Engineer: The target is a DUF7882 domain-containing protein from Mycobacteroides, possibly just one domain of it. Its site combines helices, strands and loops, and the binder is a 91-residue minibinder.

Target sequence: MGQLIYAGSSYDISDLGLVALDALTRRAFSEGKSFTLILRGASEEGDVVARSLWMSPHVPLQFLYEGYETIQIPRAAFAEMYKSVIDTGIHLLGDGPLPYEFTGERPGGDSD

Starting binder: GSKLFLGLFALEFILEKLVRVLKKENGMSAREAFREAHRQLIKYLPEINLSEIAYVEFDPKTNTFELYNKDGEKLMTFKIVDGKLRMTKNQ

Structure prediction before any mutation:
Amino acid sequence: MGQLIYAGSSYDISDLGLVALDALTRRAFSEGKSFTLILRGASEEGDVVARSLWMSPHVPLQFLYEGYETIQIPRAAFAEMYKSVIDTGIHLLGDGPLPYEFTGERPGGDSD
Amino acid sequence: GSKLFLGLFALEFILEKLVRVLKKENGMSAREAFREAHRQLIKYLPEINLSEIAYVEFDPKTNTFELYNKDGEKLMTFKIVDGKLRMTKNQ
């Protein structure tokens, strides 16, 4: 499983999801376009069921692949995908940090 | 749409269902379940031609996923049994 580093947070996303997001981000940001990323959490833990991230070309990001597999997306097929998702957003399975996390020696370690 | 793109969505669907099983049946946290589900699925990826996958049919009673090409021919079957993902290829 890989990670997206965005706006100071790390999000757990499958390598498959990251390949699609990486390609979409590269095309959108090269055109100066922002778009919505919806990360659907796999858990009811912490009451977070989905995160909506505004992906902006002005925010530095990193795609960290754990077990990267070379997945080839034909250019014409990607162009069709891009048109279908750039205005409605891309939806992926992914987890992020809890709404609050203090890095000190707090009992429990997590926050609502 | 792209055949590669449809194959990616089909695998994301399987991943989501496996995560739910691991959380509910194996008592895993969301993060643990997601990491474990990904680990189980990714090991099959070298055996999968994503561009051939056109759609998936899911049977929630048996946690069985049948993946088909554009001509309606079954390519492979995934099944979740006791928190384990198993794949069988038909060709």

Analyst: None of these binders has been made or assayed, so every structure and outcome is a prediction. At the start, binder helix 1 runs from the target's Met81 and Val85 past Leu93 to Ala42. Helix 2 covers the target's Met1 and Asp12 through Leu16. Each variant is built on the best design so far, the template, and compared with it.

Engineer: Binder Pro46, in helix 2, only grazes target Glu69. What would you expect P46N to do to binding, if anything?

Analyst: Probably weaken it, so proline stays. The variant cannot be placed reliably on the target, and so faint an original contact does not explain the loss.

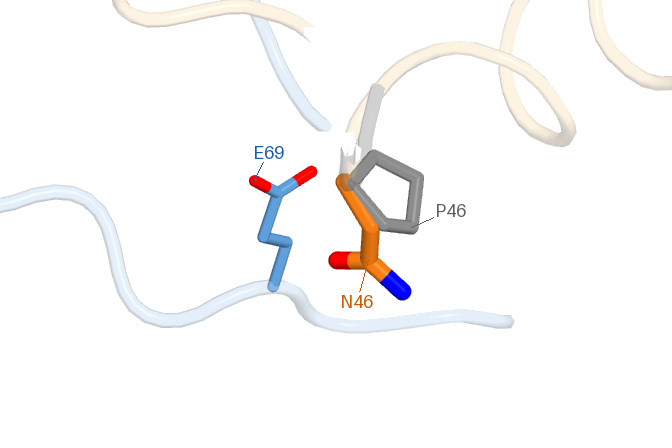
P46N laid onto the template's pose near target Glu69, with the old side chain gray, the new one orange and the target's residues blue. In every panel, a dashed line is a polar contact in that particular model; the description keeps to bonds found in a majority of the models.

Engineer: Binder Leu8 and Leu11, in helix 1, both rest against target Leu16. Does L8I/L11H make this a weaker binder?

Analyst: No, it is predicted to be stronger, and it becomes the template. Both new residues still meet target Leu16, and binder Leu4 gains contact with target Met81. The helix may sit more snugly, though neither edit can be credited alone.

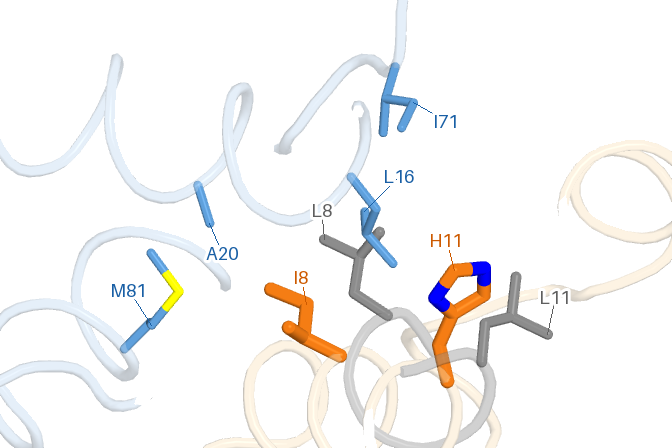
L8I/L11H with target Leu16, Ala20, Ile71 and Met81.

Engineer: Binder Ala30, in helix 2, lies against target Ser43. Your verdict on A30I: tighter, looser or the same?

Analyst: Much looser, by prediction, with no dependable binding position. A bulky, branched side chain may not fit where alanine's methyl group meets that target loop.

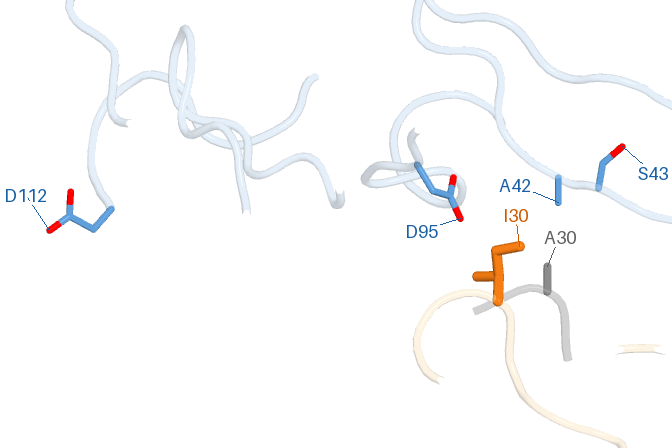
A30I with target Ala42, Ser43, Asp95 and Asp112.

Engineer: Binder Arg35, in helix 2, forms a salt bridge with target Asp12. Should R35K be considered a downgrade from the template?

Analyst: Yes, a large predicted downgrade, and the new contacts are uncertain. Lysine keeps the positive charge, so arginine's reach or its broad, hydrogen-bonding guanidinium group probably matters.

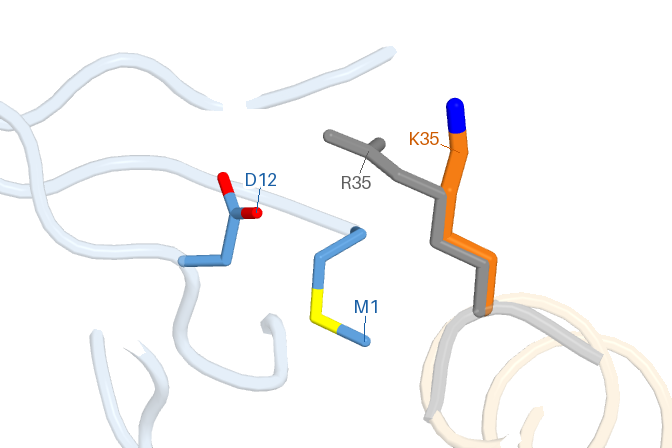
R35K laid onto the template's pose, with target Met1 and Asp12.

Engineer: Binder Arg31, in helix 2, just brushes target Asp12 and Glu101. Would you expect R31L to destabilise the complex?

Analyst: Yes, likely by a lot, and no clear bound arrangement emerges. Although arginine's direct contacts are slight, its charge may complement these acidic neighbours in a way leucine cannot.

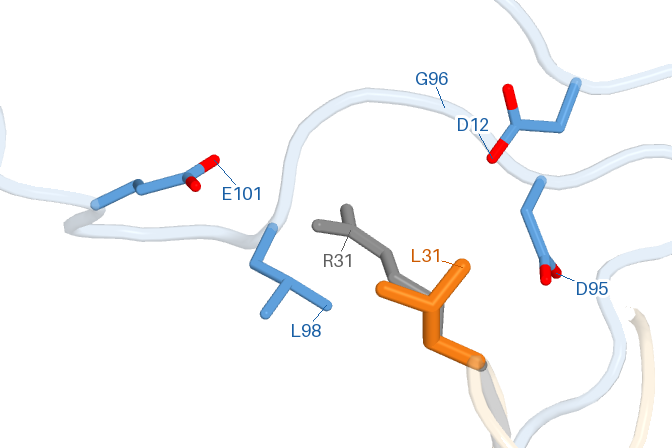
R31L laid onto the template's pose, with target Asp12, Asp95 and Glu101.

Engineer: In binder helix 2, Ala30 touches target Ser43 and Leu45 touches target Ile71. What should A30R/L45I do to binding?

Analyst: Probably weaken it, so neither edit is kept. Its placement is unresolved. Crowding at position 30 would fit with A30I, but the changed branching at 45 could also contribute.

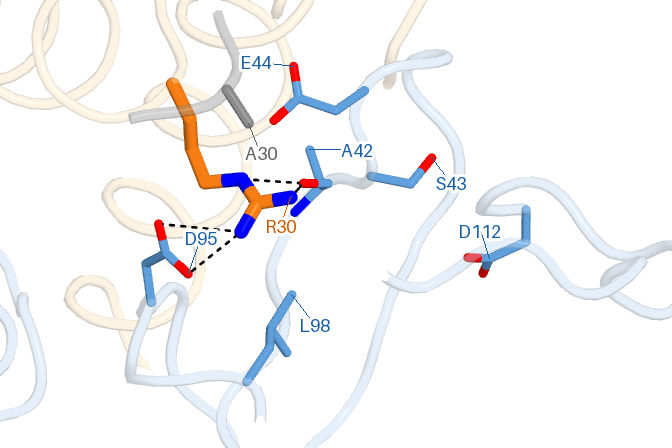
A30R with target Ala42, Ser43, Glu44 and Asp95.

Engineer: Binder His38, in helix 2, sits against target Met1, Ser14 and Asp15, hydrogen bonding to the backbones of Met1 and Asp15. Does H38N weaken binding?

Analyst: No, predicted binding is far stronger, and this is the new template. Asn38 keeps those neighbours and the bond to the Asp15 backbone, while trading the Met1 bond for one to Asp15's side chain. The compact amide seems better matched to this polar spot. Elsewhere, binder Glu12 gains contact with target Leu92, binder Phe34 with target Ile13, and binder Arg35 forms a salt bridge with target Glu66. Binder Leu4 and Ile8 lose target Ile73 and Leu16, respectively.

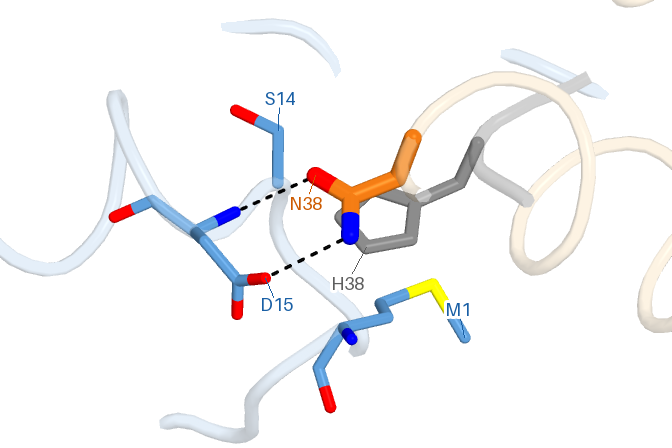
H38N with target Met1, Ser14 and Asp15.

Engineer: In helix 1, binder Leu4 contacts target Ala77 and Met81, while binder Glu16 makes a salt bridge with target Arg40 and leans on target Leu93. Is L4V/E16Q tighter, looser or the same?

Analyst: Looser in the model, so the template stands. The shorter Val4 hardly reaches Met81, and neutral Gln16 keeps Leu93 but loses the salt bridge. Either loss could be responsible.

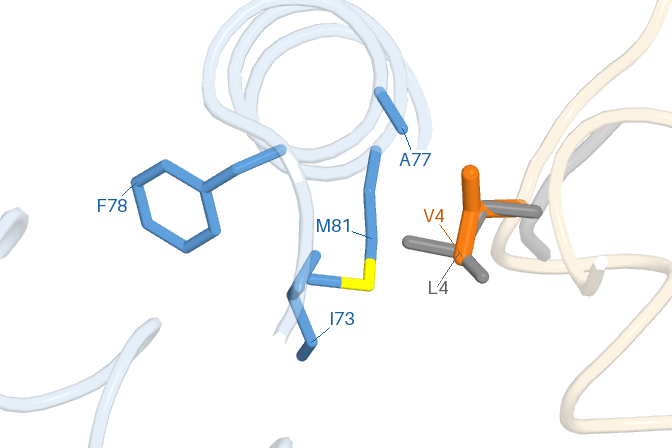
L4V with target Ile73, Ala77, Phe78 and Met81.

Engineer: In helix 2, binder Phe34 nestles among target Met1, Asp12 to Ser14, Ala42 and Leu93 to Asp95. Binder Leu45 meets target Leu16 and Ile71. Is F34Y/L45M a downgrade?

Analyst: Yes, a severe one is predicted, without a trustworthy pose. Such an enclosed ring may have no room for tyrosine's hydroxyl, but that effect cannot be separated from the methionine's.

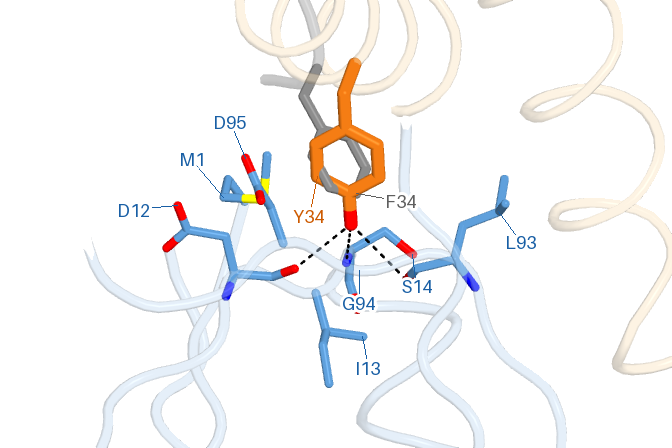
F34Y with target Met1, Asp12 to Ser14 and Leu93 to Asp95.

Engineer: In this template, binder Arg31 has a salt bridge with target Asp12. Would R31P destabilise the complex?

Analyst: Yes, greatly, according to the prediction, which leaves the binder's position in doubt. Proline cannot supply the charge, and it may also distort helix 2 because it lacks a backbone amide hydrogen.

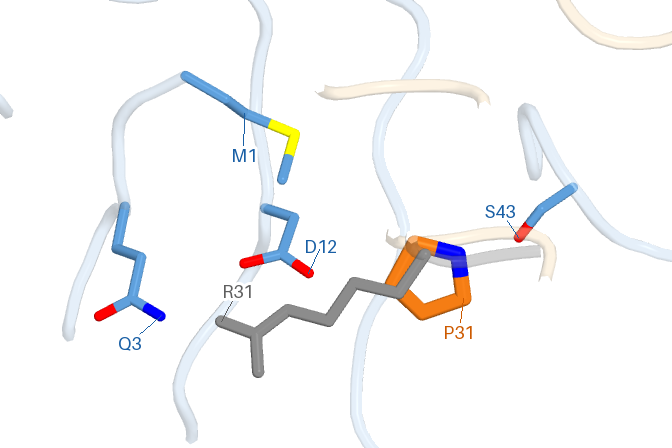
R31P laid onto the template's pose, with target Met1, Gln3, Asp12 and Ser43.

Engineer: Binder Asn38 touches target Met1 and Ser14 and hydrogen bonds to target Asp15 through both backbone and side chain. What do you expect from N38L?

Analyst: Probably much weaker binding, with no reliable picture of the contacts. Leucine is close to asparagine in size, but its side chain cannot hydrogen bond, which suggests that filling the space is not enough.

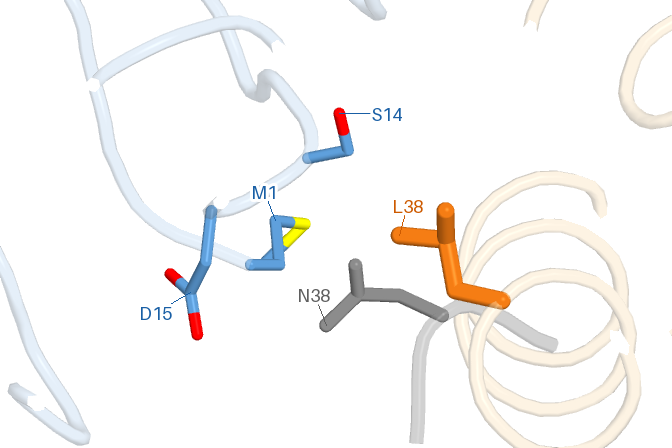
N38L with target Met1, Ser14 and Asp15.

Engineer: N38Y replaces that same binder asparagine, the partner of target Asp15, with tyrosine. Is it a weaker binder?

Analyst: Yes, it is computed to be far weaker, and how it would dock is unclear. Tyrosine can hydrogen bond, but its hydroxyl sits beyond a large ring, probably too far out to reproduce the amide's bonds.

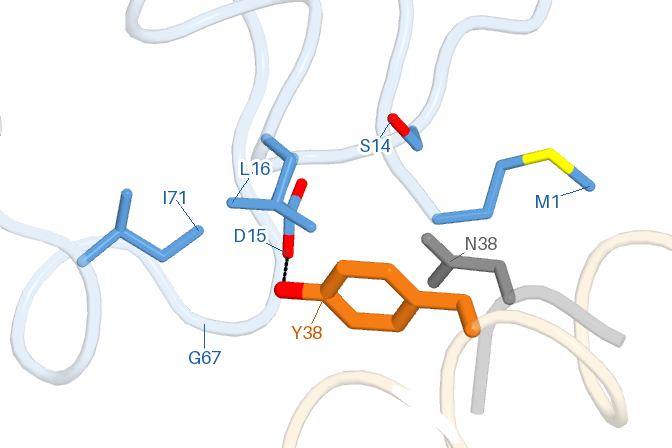
N38Y with target Met1, Ser14, Asp15, Leu16, Gly67 and Ile71.

Engineer: Take binder Arg31 and its salt bridge to target Asp12 again. What is the verdict on R31Y?

Analyst: Much looser predicted binding, with no settled placement. Tyrosine is long and has a polar tip, yet like leucine and proline it offers the aspartate no positive charge, which may be their shared problem.

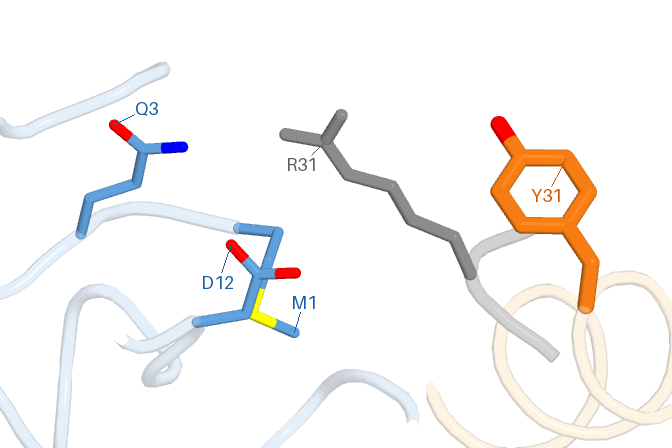
R31Y with target Met1, Gln3 and Asp12.

Engineer: Binder Asn38 bonds to target Asp15, and Leu50, in a binder loop, rests on target Leu16. Should N38H/L50V count as a downgrade?

Analyst: Yes, a large one in the predictions, and its contacts cannot be read with confidence. It undoes the favourable H38N edit, which could be explanation enough, so the effect of the shorter valine remains unknown.

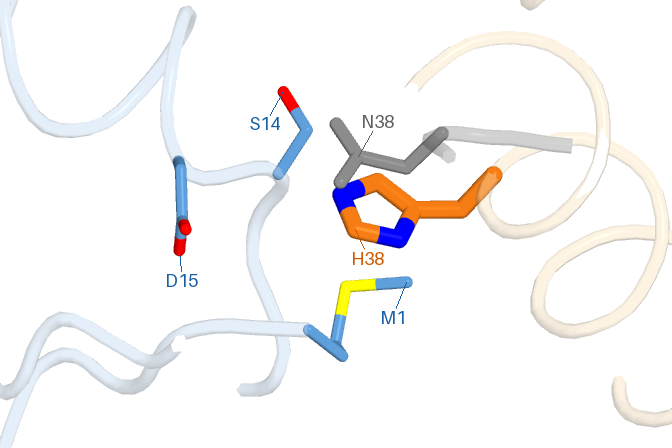
N38H with target Met1, Ser14 and Asp15.

Engineer: Binder Arg31 pairs with target Asp12, and binder Leu45 lies against target Leu16 and Ile71. Would you expect R31K/L45M to destabilise the complex?

Analyst: Yes, it is likely much less stable, and its geometry is uncertain. Keeping a positive charge at 31 is not sufficient in this pair. Arginine's shape may matter, or the methionine may share the blame.

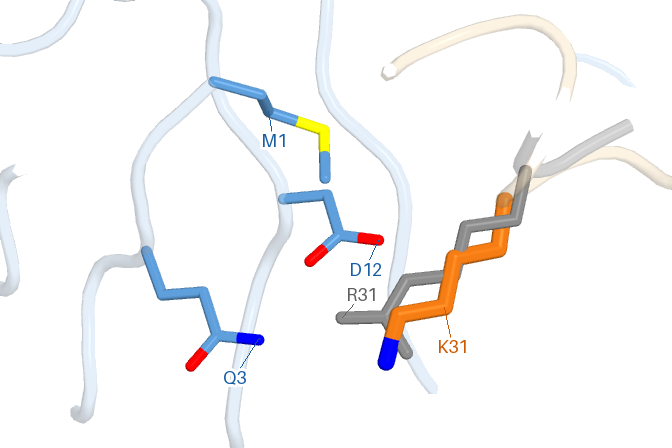
R31K with target Met1, Gln3 and Asp12.

Engineer: Binder Lys23, in helix 1, hydrogen bonds to the backbone of target Ser43, while binder Arg31 bridges to target Asp12. What would K23S/R31Q do to binding?

Analyst: Probably weaken it greatly. The binder shifts on the target, Ser23 finds no lasting contact, and Gln31 only skims target Asp12 and Asp95. Both edits shorten a side chain and remove a positive charge, plausibly releasing two polar anchors together.

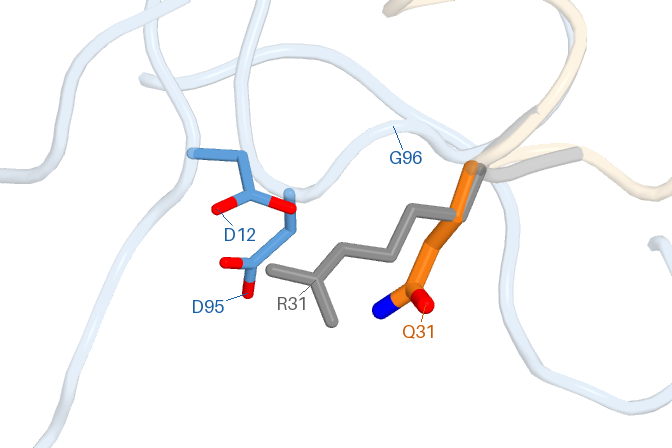
R31Q with target Asp12, Asp95 and Gly96, the old binder laid onto the new pose.

Engineer: Binder Val19, in helix 1, scarcely reaches target Ala42 and Ser43, and binder Leu45 contacts target Leu16 and Ile71. Does V19M/L45M make a weaker binder?

Analyst: Yes, weaker as modelled, so it is set aside. Met19 rests on Ala42, and Met45 keeps leucine's partners. Binder Arg35 gains a salt bridge with target Asp12, while binder Glu16 loses contact with target Leu93. These mixed changes do not readily explain the decline.

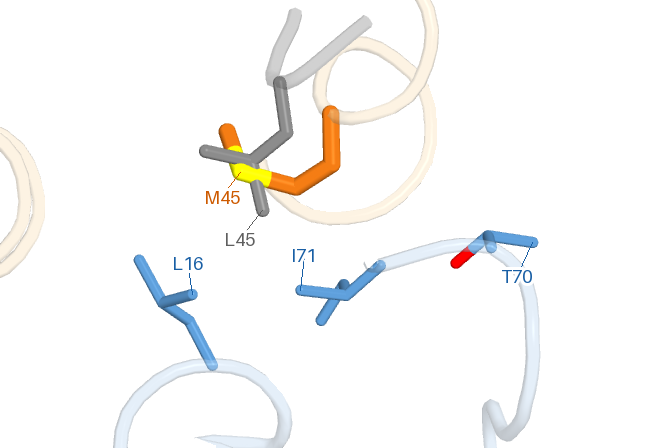
L45M with target Leu16, Thr70 and Ile71.

Engineer: Binder Phe5, in helix 1, makes only glancing contact with target Met81 and Val85. Is F5L tighter, looser or the same?

Analyst: Tighter, by prediction, and it becomes the template. Leu5 settles against both residues. Its smaller, aliphatic side chain probably fits this hydrophobic helix face better than a rigid ring does.

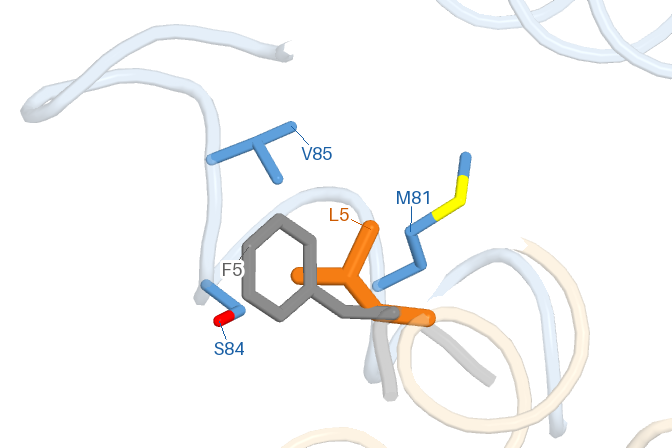
F5L with target Met81, Ser84 and Val85.

Engineer: Which design comes out best overall?

Analyst: The one carrying F5L/L8I/L11H/H38N. It is predicted to bind far better than the starting design, and its interface is modelled with confidence.

Final binder: GSKLLLGIFAHEFILEKLVRVLKKENGMSAREAFREANRQLIKYLPEINLSEIAYVEFDPKTNTFELYNKDGEKLMTFKIVDGKLRMTKNQ

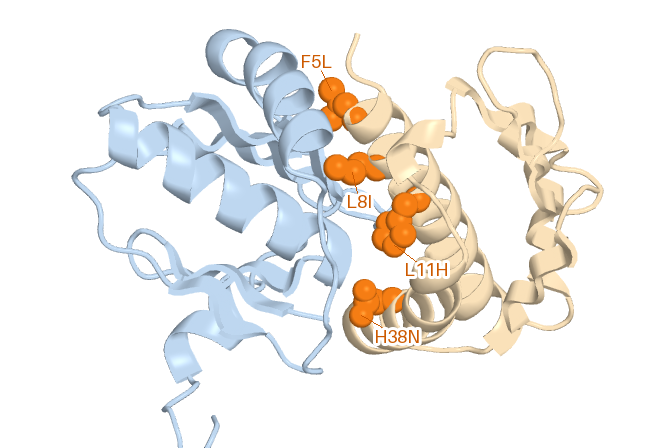
The whole final complex, with the target pale blue, the binder pale orange and the side chains that differ from the start as orange spheres.

Engineer: What does this target want from a binder?

Analyst: On binder helix 2, the predictions favor a compact amide at 38, hydrogen bonding to target Asp15, and arginines at 31 and 35, paired with target Asp12 and Glu66. Binder Phe34 sits among target Met1, Ile13 and Leu93 to Asp95. Farther along, binder Leu45 and Leu50 cover target Leu16, and binder Ile42 and Leu45 meet target Ile71. Positions 34, 45 and 50 change only in paired edits, so their individual needs are less certain.

On helix 1, they favor leucine at 5 against target Met81 and Val85, with binder Leu4 alongside, and Ile8 and His11 as a pair. In the model, binder Glu12 hydrogen bonds to target Ser14 and the backbone of target Leu93, binder Leu15 rests on that same leucine, and binder Glu16 pairs with target Arg40.

The predictions argue against bulk at binder position 30, leucine or an aromatic ring at 38, uncharged replacements for Arg31, and asparagine in place of Pro46. Even lysine for Arg35 fares poorly, so this surface appears to need the shape of a side chain as well as its charge.